# Redesigning a Nanobody Against PksA, Mutation by Mutation

Target, the HTH-type transcriptional regulator PksA: MPKIVDAEARRQEVVQAVFRIIAGDGLERASLREVADEAGLAVGSVRHYFSSSDELLIYSFGVVIDRIAARLEAALASVEEAGPETSEQHHAVLNLLGQFLPLDEELAVDACVWMAFRHAARIKPVLAAEAERSHRTVAAIVGRLIMILSPGETDTQQTLVTEAERLLATMDGLCMHALLQPEWMTAEMCSDVLTAHLRSLRGVPAGS

Starting binder, a nanobody, numbered like the target by simple position along the chain: EVQLVESGGGLVQAGGSLRLSCVASGIISDGESMAWYRQPPGNERDWVATIGRYATEYADSVKGRFTVSRDNAKNTLYLQMNSLEPEDTATYYCWDLLQMIWGQGTLVTVSS

Modelled complex:
């Protein structure tokens, strides 16, 4: 009797192979043939689910966006549970922001994939829609985080957007630094930089 | 202006099932992230699940018992809750990540 394969489960297997290739060899190495070899599948099996490299890349980018969003959504609950300006809230915020950084092996794969797809989107038009979605998704979560940490400090939409983009710029910079200089940009160094950023957010009242 | 309306809550005995719905009154872009949260009586709001365009994630406490799905043509998010336990008693909210809006909630009470 032939096995019944859940198409979603098979697509996720292929996507994991894409992630491993990107993290180890770079995005340009993620052809259908290379992905099939990495997944231990015949090329025809991959082509059954993805009619082109572009379709596979769009789908793979979308999956990493969705996974990062879910981790951030889960972590926001812990921030809201903690009392304001407590050490518990500070640690919950660092944990939330840490989901975006290459602080362990699995997060490093996600960070590499995230950076690679977003950079490629500048040149590959087929990725532009997911790149826009990636930014909106994380900006919305970060914006909500800032509203929790600085109630009243972000009374205007302009101030909220500016602070969200400032924190995102810090996160992107830390991600890049930690991927490229891992012996210097340790988890502790990343934590110190984030703590300094968060202090500047809560120590500078709206209107200053 | 999108509004979210949850429905399907009610009283159910332990071990039972309910299906919650969240209907959006405006147009929601296909594939945007949406989530279910719940607020037990006297407690803070907890994350239940997030559904994105390509992947769905669940809290450990509901994994295997709850399933999120959506029908983008109907602008509706679903939460199928099986094997309900008294600790699942809560007001359930849907959340639209991009619009940054909550629904008004639907109460689920699980009696022992």
């Amino acid at each position: 009797m032939p096995k019944i394969v859940d198409a979603e489960a098979r697509r996720q297997e292929v996507v994991q192979a894409v992630f491993r290739i990107i993290a180890g060899d770079g995005l340009e190495r993620a052809s259908l043939r290379e992905v099939a070899d990495e997944a231990g599948l015949a090329v025809g099996s991959v082509r059954h689910y993805f009619s082109s490299s572009d379709e596979l890349l769009i789908y793979s980018f979308g999956v990493v966006i969705d996974r990062i969003a879910a981790r951030l959504e889960a972590a926001l609950a812990s921030v809201e549970e903690a009392g304001p300006e407590t050490s518990e809230q500070h640690h919950a915020v660092l944990n939330l922001l840490g989901q975006f950084l290459p602080l362990d092996e699995e997060l490093a794969v996600d960070a590499c994939v995230w950076m690679a797809f977003r950079h490629a989107a500048r040149i590959k038009p087929v990725l532009a829609a997911e790149a826009e979605r990636s930014h909106r998704t994380v900006a919305a979560i970060v914006g909500r985080l800032i509203m929790i940490l600085s109630p009243g400090e972000t009374d205007t939409q302009q101030t909220l957007v500016t602070e969200a983009e400032r924190l995102l710029a810090t996160m992107d910079g830390l991600c890049m630094h930690a991927l490229l200089q891992p012996e210097w940009m340790t988890a502790e160094m990343c934590s110190d930089v984030l703590t300094a950023h968060l202090r500047s957010l809560r120590g500078v009242p709206a209107g200053s | 202006e999108v509004q979210l309306v949850e429905s399907g809550g009610g009283l159910v005995q332990a071990g039972g099932s309910l299906r919650l719905s969240c209907v959006a009154s405006g147009i929601i872009s296909d594939g945007e992230s949406m989530a279910w949260y719940r607020q037990p009586p006297g407690n803070e709001r907890d994350w239940v699940a997030t559904i994105g365009r390509y992947a769905t994630e669940y809290a450990d406490s509901v994994k295997g018992r709850f399933t999120v799905s959506r029908d983008n043509a109907k602008n509706t998010l679903y939460l199928q809750m099986n094997s309900l336990e008294p600790e699942d008693t809560a007001t359930y909210y849907c959340w639209d990540l991009l619009q940054m809006i909550w629904g008004q909630g639907t109460l689920v009470t699980v009696s022992s």

Every structure and binding effect here is computed, not measured, and would need experiments to confirm it.

## Round 1: Y54K

**Problem.** Y54 sits in the binder's CDR2 loop. Its ring lies against the target's Y59, G62 and V63, and its backbone hydrogen-bonds to the target's D66. Would Y54K be expected to hurt how this binder sticks to the target?

**Solution.** Yes, it's predicted to hurt, and by a large margin. The model finds no placement of the mutant it can trust, so K54 has no reliable contacts to list. A likely reason is that lysine swaps an aromatic ring for a flexible charged chain, a poor match for the target's Y59 and V63. The starting design remains the incumbent.

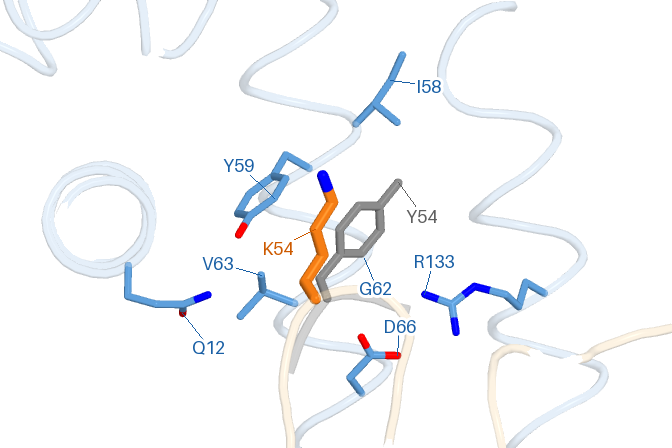
Close-up of Y54K laid onto the earlier design's pose, with the old side chain in gray, the new one in orange and the target's residues, including Y59, G62, V63 and D66, in blue. Only one of the repeated predictions is pictured each time, with dashes for its possible hydrogen bonds; a bond that most other predictions lack is treated as absent in the text.

## Round 2: G52Y

**Problem.** G52, also in CDR2, has no side chain and only grazes the target's D66. We introduce G52Y. What is predicted to happen to binding?

**Solution.** Binding is predicted to decrease, again by a lot. No dependable pose emerges for Y52. Glycine is the smallest residue, so a bulky ring here probably crowds the loop against the target. The incumbent is unchanged.

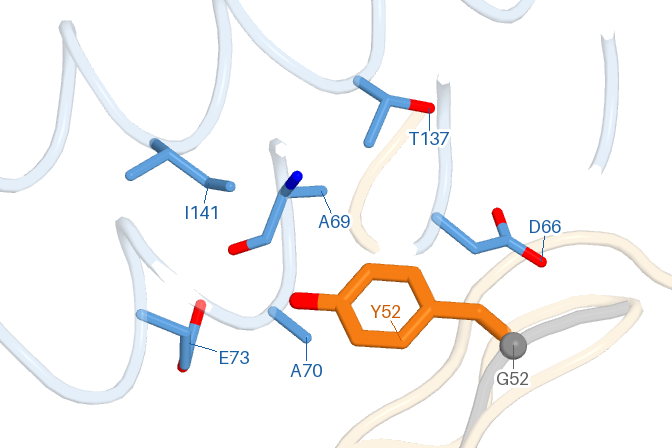
Close-up of G52Y with the target's D66, A69, A70, E73, T137 and I141.

## Round 3: T50R, A55Y, W95R

**Problem.** Three binder residues change together. In CDR2, T50 lies against the target's A70, while A55 touches D66 and hydrogen-bonds to it through its backbone. In CDR3, W95 hydrogen-bonds to the target's E73 and rests on R144. Do T50R, A55Y and W95R make this a better binder, by prediction?

**Solution.** No, a much worse one is predicted. The model can't place the triple mutant with confidence. One plausible problem is that R95 brings a positive charge towards the target's R144, but the three mutations can't be separated here. The incumbent stays.

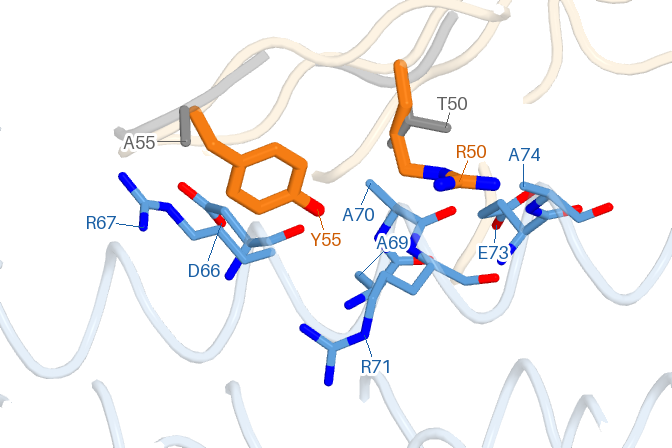
Close-up of A55Y and T50R laid onto the earlier design's pose, with the target's D66, A69, A70 and E73 among the residues drawn.

## Round 4: G52R, R53Y, Y54F

**Problem.** Three neighbours in CDR2 change at once. G52 only brushes the target's D66. R53 hydrogen-bonds to D66 through its backbone, and its side chain forms a salt bridge with E130 while lying close to the like-charged R133. Y54 covers Y59, G62 and V63, with its own backbone hydrogen bond to D66. After G52R, R53Y and Y54F, is binding to the target expected to go down?

**Solution.** Yes, it's predicted to go down, and steeply. Once more there is no trustworthy pose. R53Y removes the positive charge that pairs with the target's E130, which may contribute, as may the bulk of R52. The round can't say which mutation matters most. The incumbent stands.

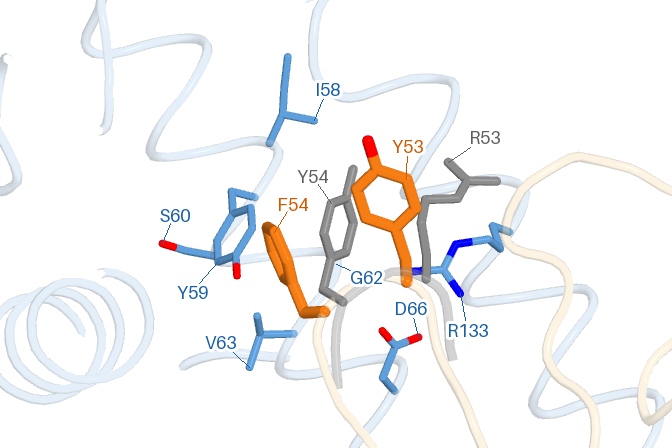
Close-up of Y54F and R53Y laid onto the earlier design's pose, with the target's Y59, G62, V63, D66 and R133 among the residues drawn.

## Round 5: G52R, Y54L, L97G

**Problem.** G52 and Y54 touch the target as before: a slight contact with D66 for the first, and Y59, G62, V63 and D66 for the second. L97, in the binder's CDR3, lies against the target's T137, A140 and I141. Do G52R, Y54L and L97G together give better predicted affinity than the incumbent has?

**Solution.** No, much poorer affinity is predicted, with no reliable placement. L97G takes away a whole greasy side chain that had faced A140 and I141, a probable loss, though its share of the damage is unknown. Nothing is carried forward.

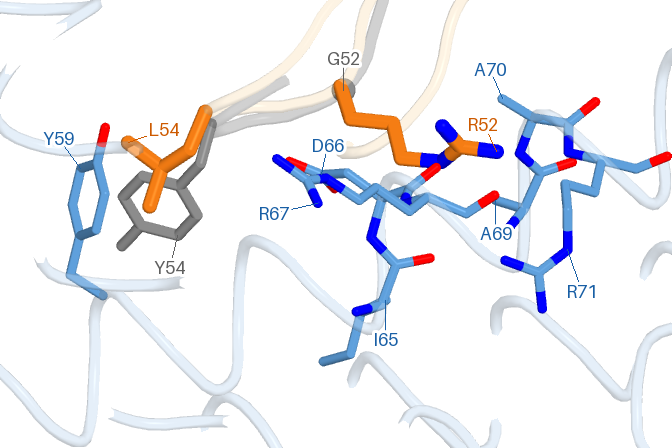
Close-up of Y54L and G52R laid onto the earlier design's pose, with the target's Y59, D66, R67, A69 and A70 among the residues drawn.

## Round 6: G52K, L97P

**Problem.** The same two loops are changed again. G52 barely meets the target's D66, and L97 covers T137, A140 and I141. Would G52K with L97P be expected to hurt how this binder sticks?

**Solution.** Yes, it's predicted to hurt badly, and the model again settles on no pose. K52 could in principle attract the negatively charged D66, yet any such gain does not rescue the pair. Proline's rigidity may disturb the CDR3 loop, but the two effects can't be told apart. The incumbent stays.

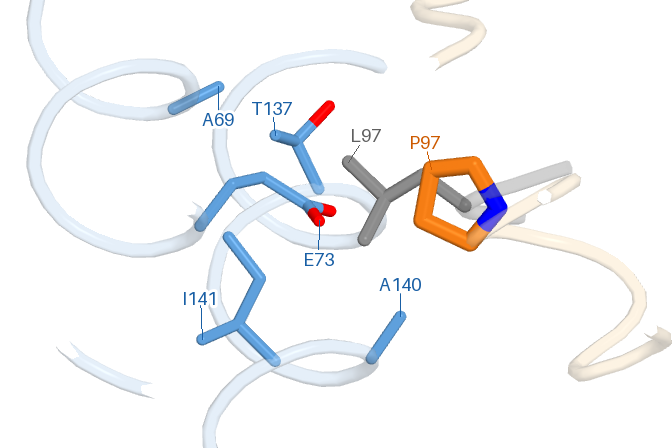
Close-up of L97P with the target's A69, E73, T137, A140 and I141.

## Round 7: G31A, A35G

**Problem.** Both residues belong to the binder's CDR1. G31 comes just within reach of the target's R133, and A35 just within reach of E73. We introduce G31A and A35G. What is predicted to happen to binding?

**Solution.** Binding is predicted to decrease, less drastically than in the earlier rounds. The pose is not reliable, and such slight starting contacts don't explain the drop or show which mutation causes it. The incumbent is kept.

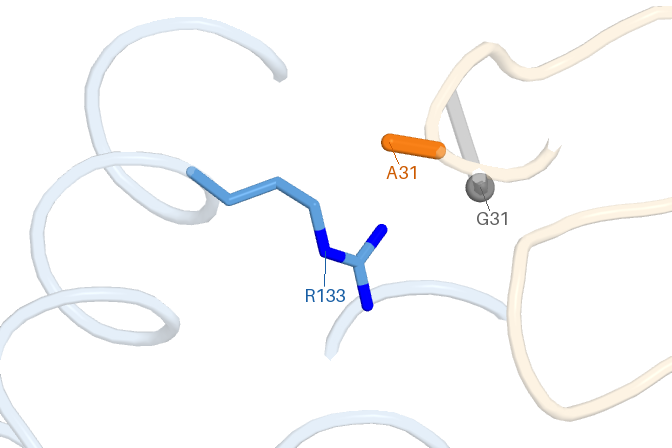
Close-up of G31A with the target's R133.

## Round 8: S33I

**Problem.** S33, in CDR1, is a small polar residue that only skims the target's A69. Does S33I make this a better binder, by prediction?

**Solution.** Yes, a better one is predicted. I33 now lies against the target's T137. Elsewhere, the binder's E32 gives up its salt bridge with R136. The larger, greasier side chain probably buries more surface, apparently enough to outweigh that loss. S33I is carried forward in the new incumbent.

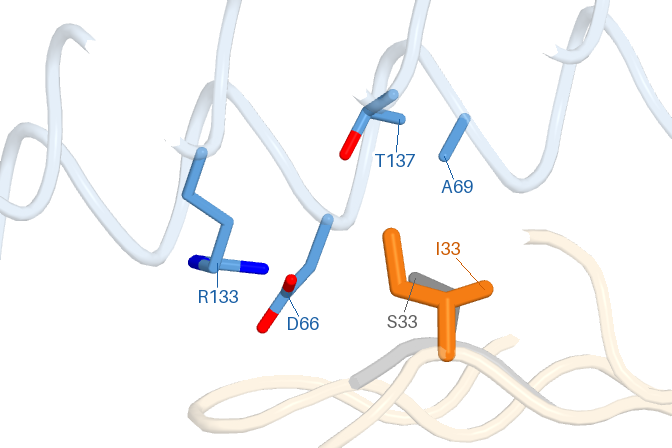
Close-up of S33I with the target's D66, A69, R133 and T137.

## Round 9: G31T, L97I

**Problem.** In the new incumbent, G31 of CDR1 makes no steady contact with the target, and L97 of CDR3 rests on A140 and I141. After G31T and L97I, is binding to the target expected to go down?

**Solution.** No, it's predicted to go up instead. T31 just reaches the target's R133, and I97 lies against E73 and I141. Nearby, the binder's W47 gains contact with A70, and E57 with R67. Isoleucine keeps a greasy surface on I141 in a different shape, which may suit this spot, but the pair was tested together and the credit is shared. Both mutations join the incumbent.

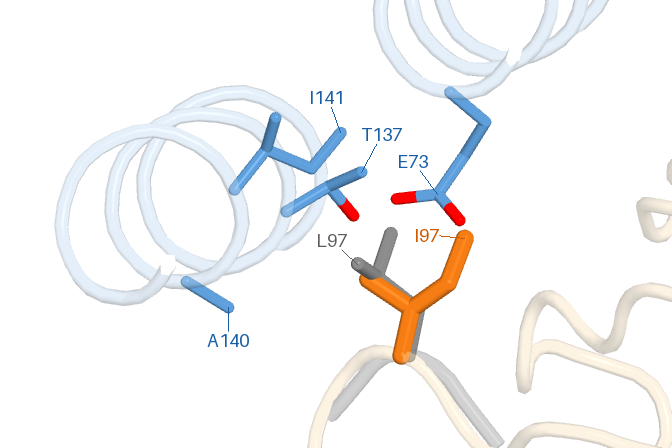
Close-up of L97I with the target's E73, T137, A140 and I141.

## Round 10: E57F, L98M

**Problem.** E57, in CDR2, touches the target's R67 and A70 and forms a salt bridge with R67. L98, in CDR3, covers R136. Do E57F and L98M give better predicted affinity than the incumbent has?

**Solution.** No, poorer affinity is predicted. F57 lies against D66, R67 and A70, and M98 reaches A140 as well as R136. Y54 also gains E130, while W47 loses A70. Losing the opposite-charge pairing with R67 may cost more than the added contact returns, though the pair leaves this unsettled. The incumbent stays.

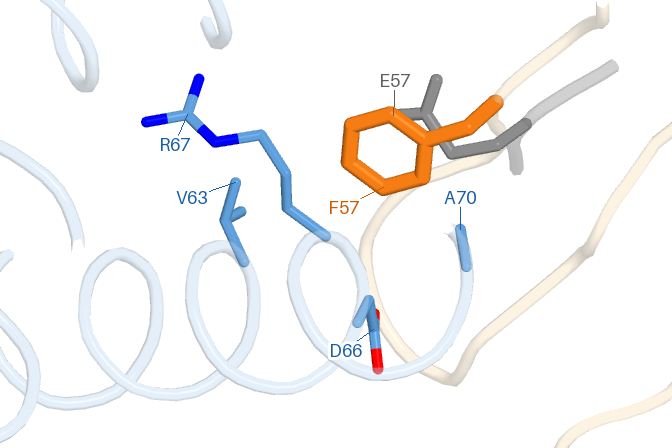
Close-up of E57F with the target's V63, D66, R67 and A70.

## Round 11: R53H, Y54F, W95R

**Problem.** In the incumbent's CDR2, R53 holds the target's D66 by a backbone hydrogen bond, and Y54 does the same while covering Y59, G62 and V63. In CDR3, W95 hydrogen-bonds to E73 and lies on R144. Would R53H, Y54F and W95R be expected to hurt binding?

**Solution.** Yes, they're predicted to hurt it greatly. H53 keeps its backbone bond, and F54 keeps all of Y54's contacts and adds E130. R95, however, pairs with the target's E80 while sitting near the like-charged R144, and W47 loses its contacts with E73 and A70. Repulsion between R95 and R144 is a reasonable suspect, but not an isolated one. The incumbent is unchanged.

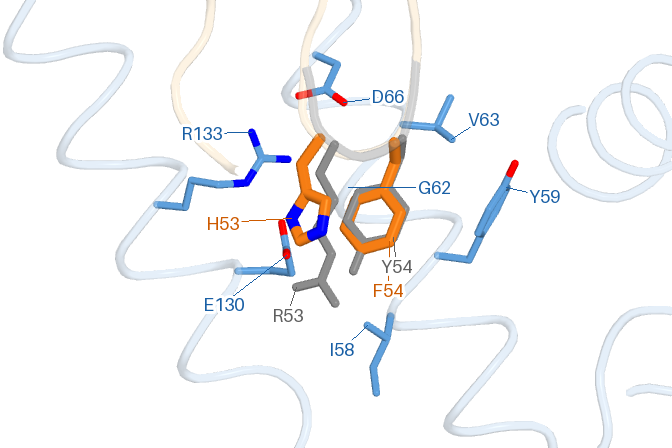
Close-up of Y54F and R53H with the target's Y59, G62, V63, D66, E130 and R133 among the residues drawn.

## Round 12: G52M

**Problem.** G52 still makes only a slight contact with the target's D66. We introduce G52M, alone this time. What is predicted to happen to binding?

**Solution.** Binding is predicted to decrease sharply, with no pose to rely on. Methionine is neither aromatic nor charged, so size looks like the common difficulty at position 52. The incumbent stays.

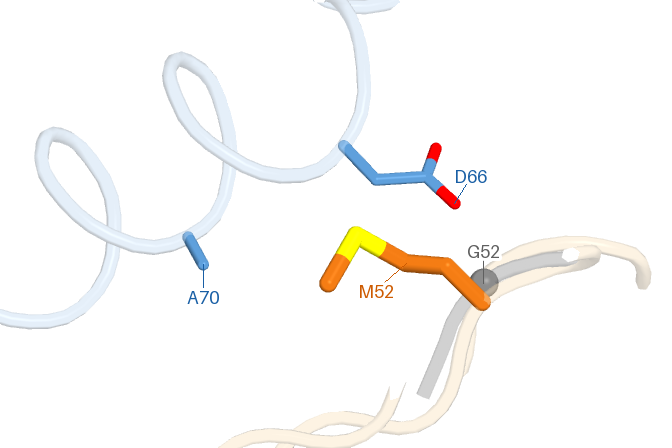
Close-up of G52M with the target's D66 and A70.

## Round 13: A55S, I97L

**Problem.** A55, in CDR2, hydrogen-bonds to the target's D66 through its backbone. I97, in CDR3, lies against E73 and I141. Do A55S and I97L make this a better binder, by prediction?

**Solution.** No, a far worse one is predicted. S55 keeps its backbone bond to D66, while L97 trades E73 for A140 and holds on to I141. These modest shifts don't explain so large a drop, and the two mutations can't be separated. The incumbent stays.

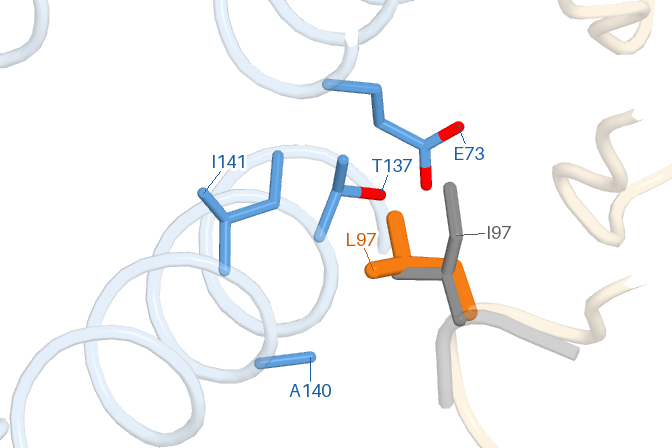
Close-up of I97L with the target's E73, T137, A140 and I141.

## Round 14: T50M, R53K, Y54W

**Problem.** Three CDR2 residues change. T50 rests on the target's A70. R53 and Y54 both hold D66 through their backbones, and Y54 also covers Y59, G62 and V63. After T50M, R53K and Y54W, is binding to the target expected to go down?

**Solution.** Yes, it's predicted to go down a long way. Yet M50 touches D66, A69 and A70, K53 adds a salt bridge with E130, and W54 keeps every contact Y54 had. The contacts don't account for the result, a reminder that more of them need not mean a better predicted binder. The incumbent holds.

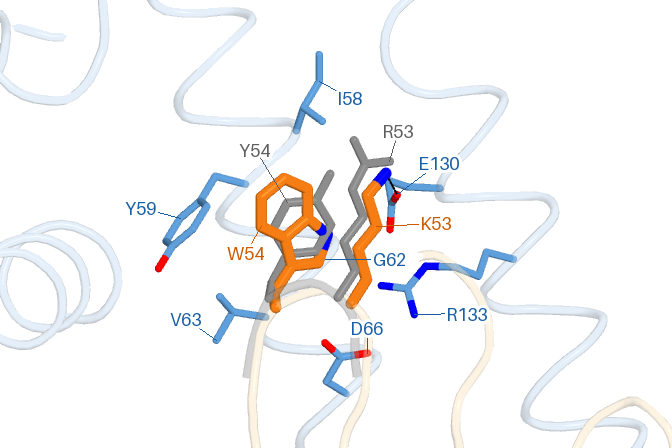
Close-up of Y54W and R53K with the target's Y59, G62, V63, D66, E130 and R133 among the residues drawn.

## Round 15: E57F, W95D, L98M

**Problem.** E57 touches the target's R67 and A70 and pairs its charge with R67. W95 hydrogen-bonds to E73 and lies on R144, and L98 covers R136. Do E57F, W95D and L98M together give better predicted affinity than the incumbent has?

**Solution.** Yes, better affinity is predicted. D95 forms a salt bridge with the target's R144, despite sitting near the like-charged E73. F57 lies against D66, R67 and A70, and M98 against A140. In CDR1, D30 gains a salt bridge with R136, and T31 a backbone hydrogen bond to R133. E57F with L98M was predicted to be worse without W95D, so W95D makes the difference in this setting, probably through its charge pairing with R144. All three mutations are carried forward.

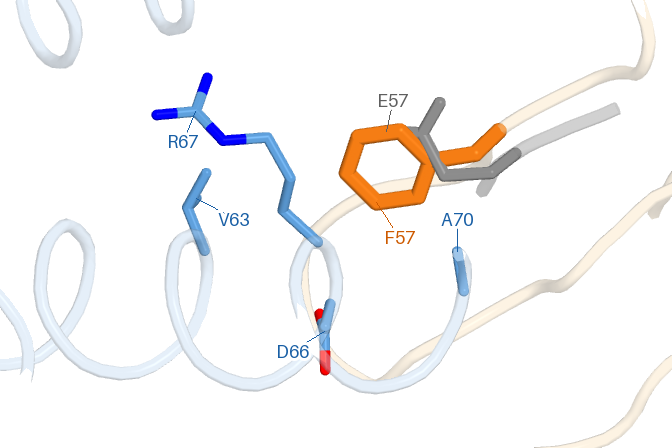
Close-up of E57F with the target's V63, D66, R67 and A70.

## Round 16: D96Y, M100K

**Problem.** Both residues are in CDR3. D96 only grazes the target's R144, while M100 lies against R144 and M147. Would D96Y and M100K be expected to hurt how this binder sticks?

**Solution.** Yes, they're predicted to hurt it severely. Y96 still just grazes R144. K100 turns to a salt bridge with the target's E80 and leaves R144 and M147. In CDR1, D30 loses its salt bridge with R136, though E32 forms one there. Giving up methionine's greasy contact with M147 is a likely cost, but the mutations came as a pair. The incumbent stays.

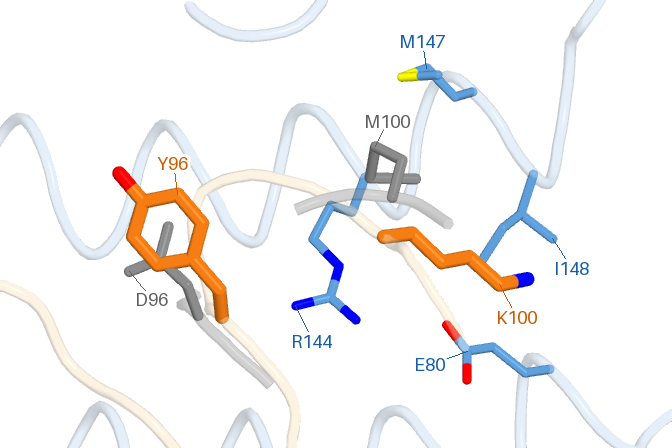
Close-up of M100K and D96Y with the target's E80, R144, M147 and I148.

## Round 17: D30F, D95N, M100N

**Problem.** D30, in CDR1, forms a salt bridge with the target's R136. In CDR3, D95 forms one with R144 while lying near E73, and M100 covers R144 and M147. We introduce D30F, D95N and M100N. What is predicted to happen to binding?

**Solution.** Binding is predicted to decrease by a large margin. F30 finds no steady contact, N95 only skims E73 and R144, and N100 hydrogen-bonds to R144 but leaves M147. E32 does pair with R136, and M98 gains R136 and T137. Neutral F30 and N95 can't form salt bridges with the target's arginines, which probably weakens the interface, though no single mutation can be blamed. The incumbent stays.

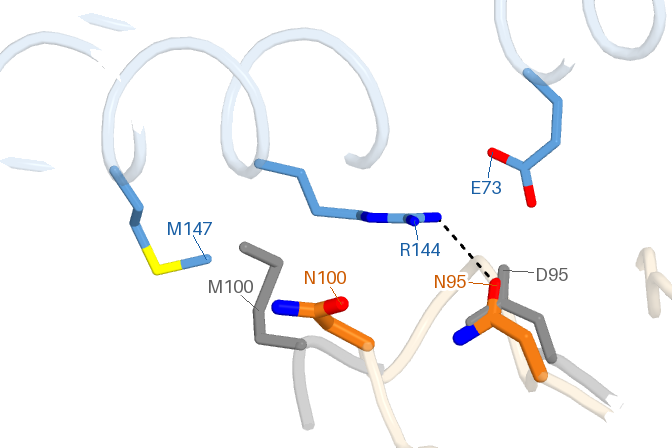
Close-up of M100N and D95N with the target's E73, R144 and M147.

## The best design

The best design is the incumbent from the E57F, W95D, L98M round, which also carries S33I, G31T and L97I. It is predicted to bind far better than the starting design, and its modelled interface is a confident one.

Final binder: EVQLVESGGGLVQAGGSLRLSCVASGIISDTEIMAWYRQPPGNERDWVATIGRYATFYADSVKGRFTVSRDNAKNTLYLQMNSLEPEDTATYYCDDIMQMIWGQGTLVTVSS

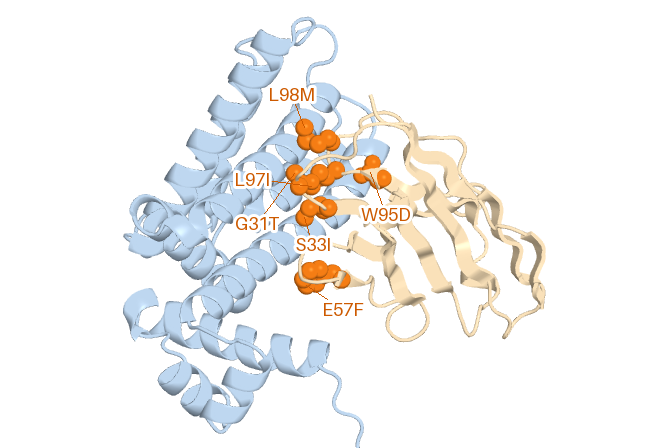
The whole final complex, with the target in pale blue, the binder in pale orange and the side chains that differ from the start shown as orange spheres.

## What this target wants from a binder

The predictions favor a CDR2 loop that stays compact and close to the target's D66, which the backbones of R53, Y54 and A55 all hold. Position 54 favors tyrosine: lysine alone was predicted to be much worse, and phenylalanine, leucine and tryptophan all appeared in losing combinations. Position 52 favors glycine. Tyrosine and methionine each failed there alone, and arginine and lysine failed in company, so bulk is best avoided. Keeping R53, T50 and A55 also looks prudent, though their replacements were never tested alone.

Around the target's arginines, the predictions favor negative charge. In the final model, D95 pairs with R144 and D30 with R136. Arginine at 95 lost in both of its combinations, and the round that neutralised both aspartates lost as well.

Greasy side chains suit the surface between these charges. I33 is the clearest case, having been favored on its own. Isoleucine at 97, against A140 and I141, appears in a winning pair, whereas glycine, proline and a return to leucine all came in losing sets. M100, against R144 and M147, is best kept, since lysine and asparagine there both came in losing sets.

F57 and M98 call for more caution. They were predicted to hurt beside W95 and to belong to a better design beside D95, so their value seems to depend on their neighbours. The broad advice the predictions favor is to match the arginines with acids, cover the greasy patches with well-shaped nonpolar side chains, and leave the tight CDR2 turn small.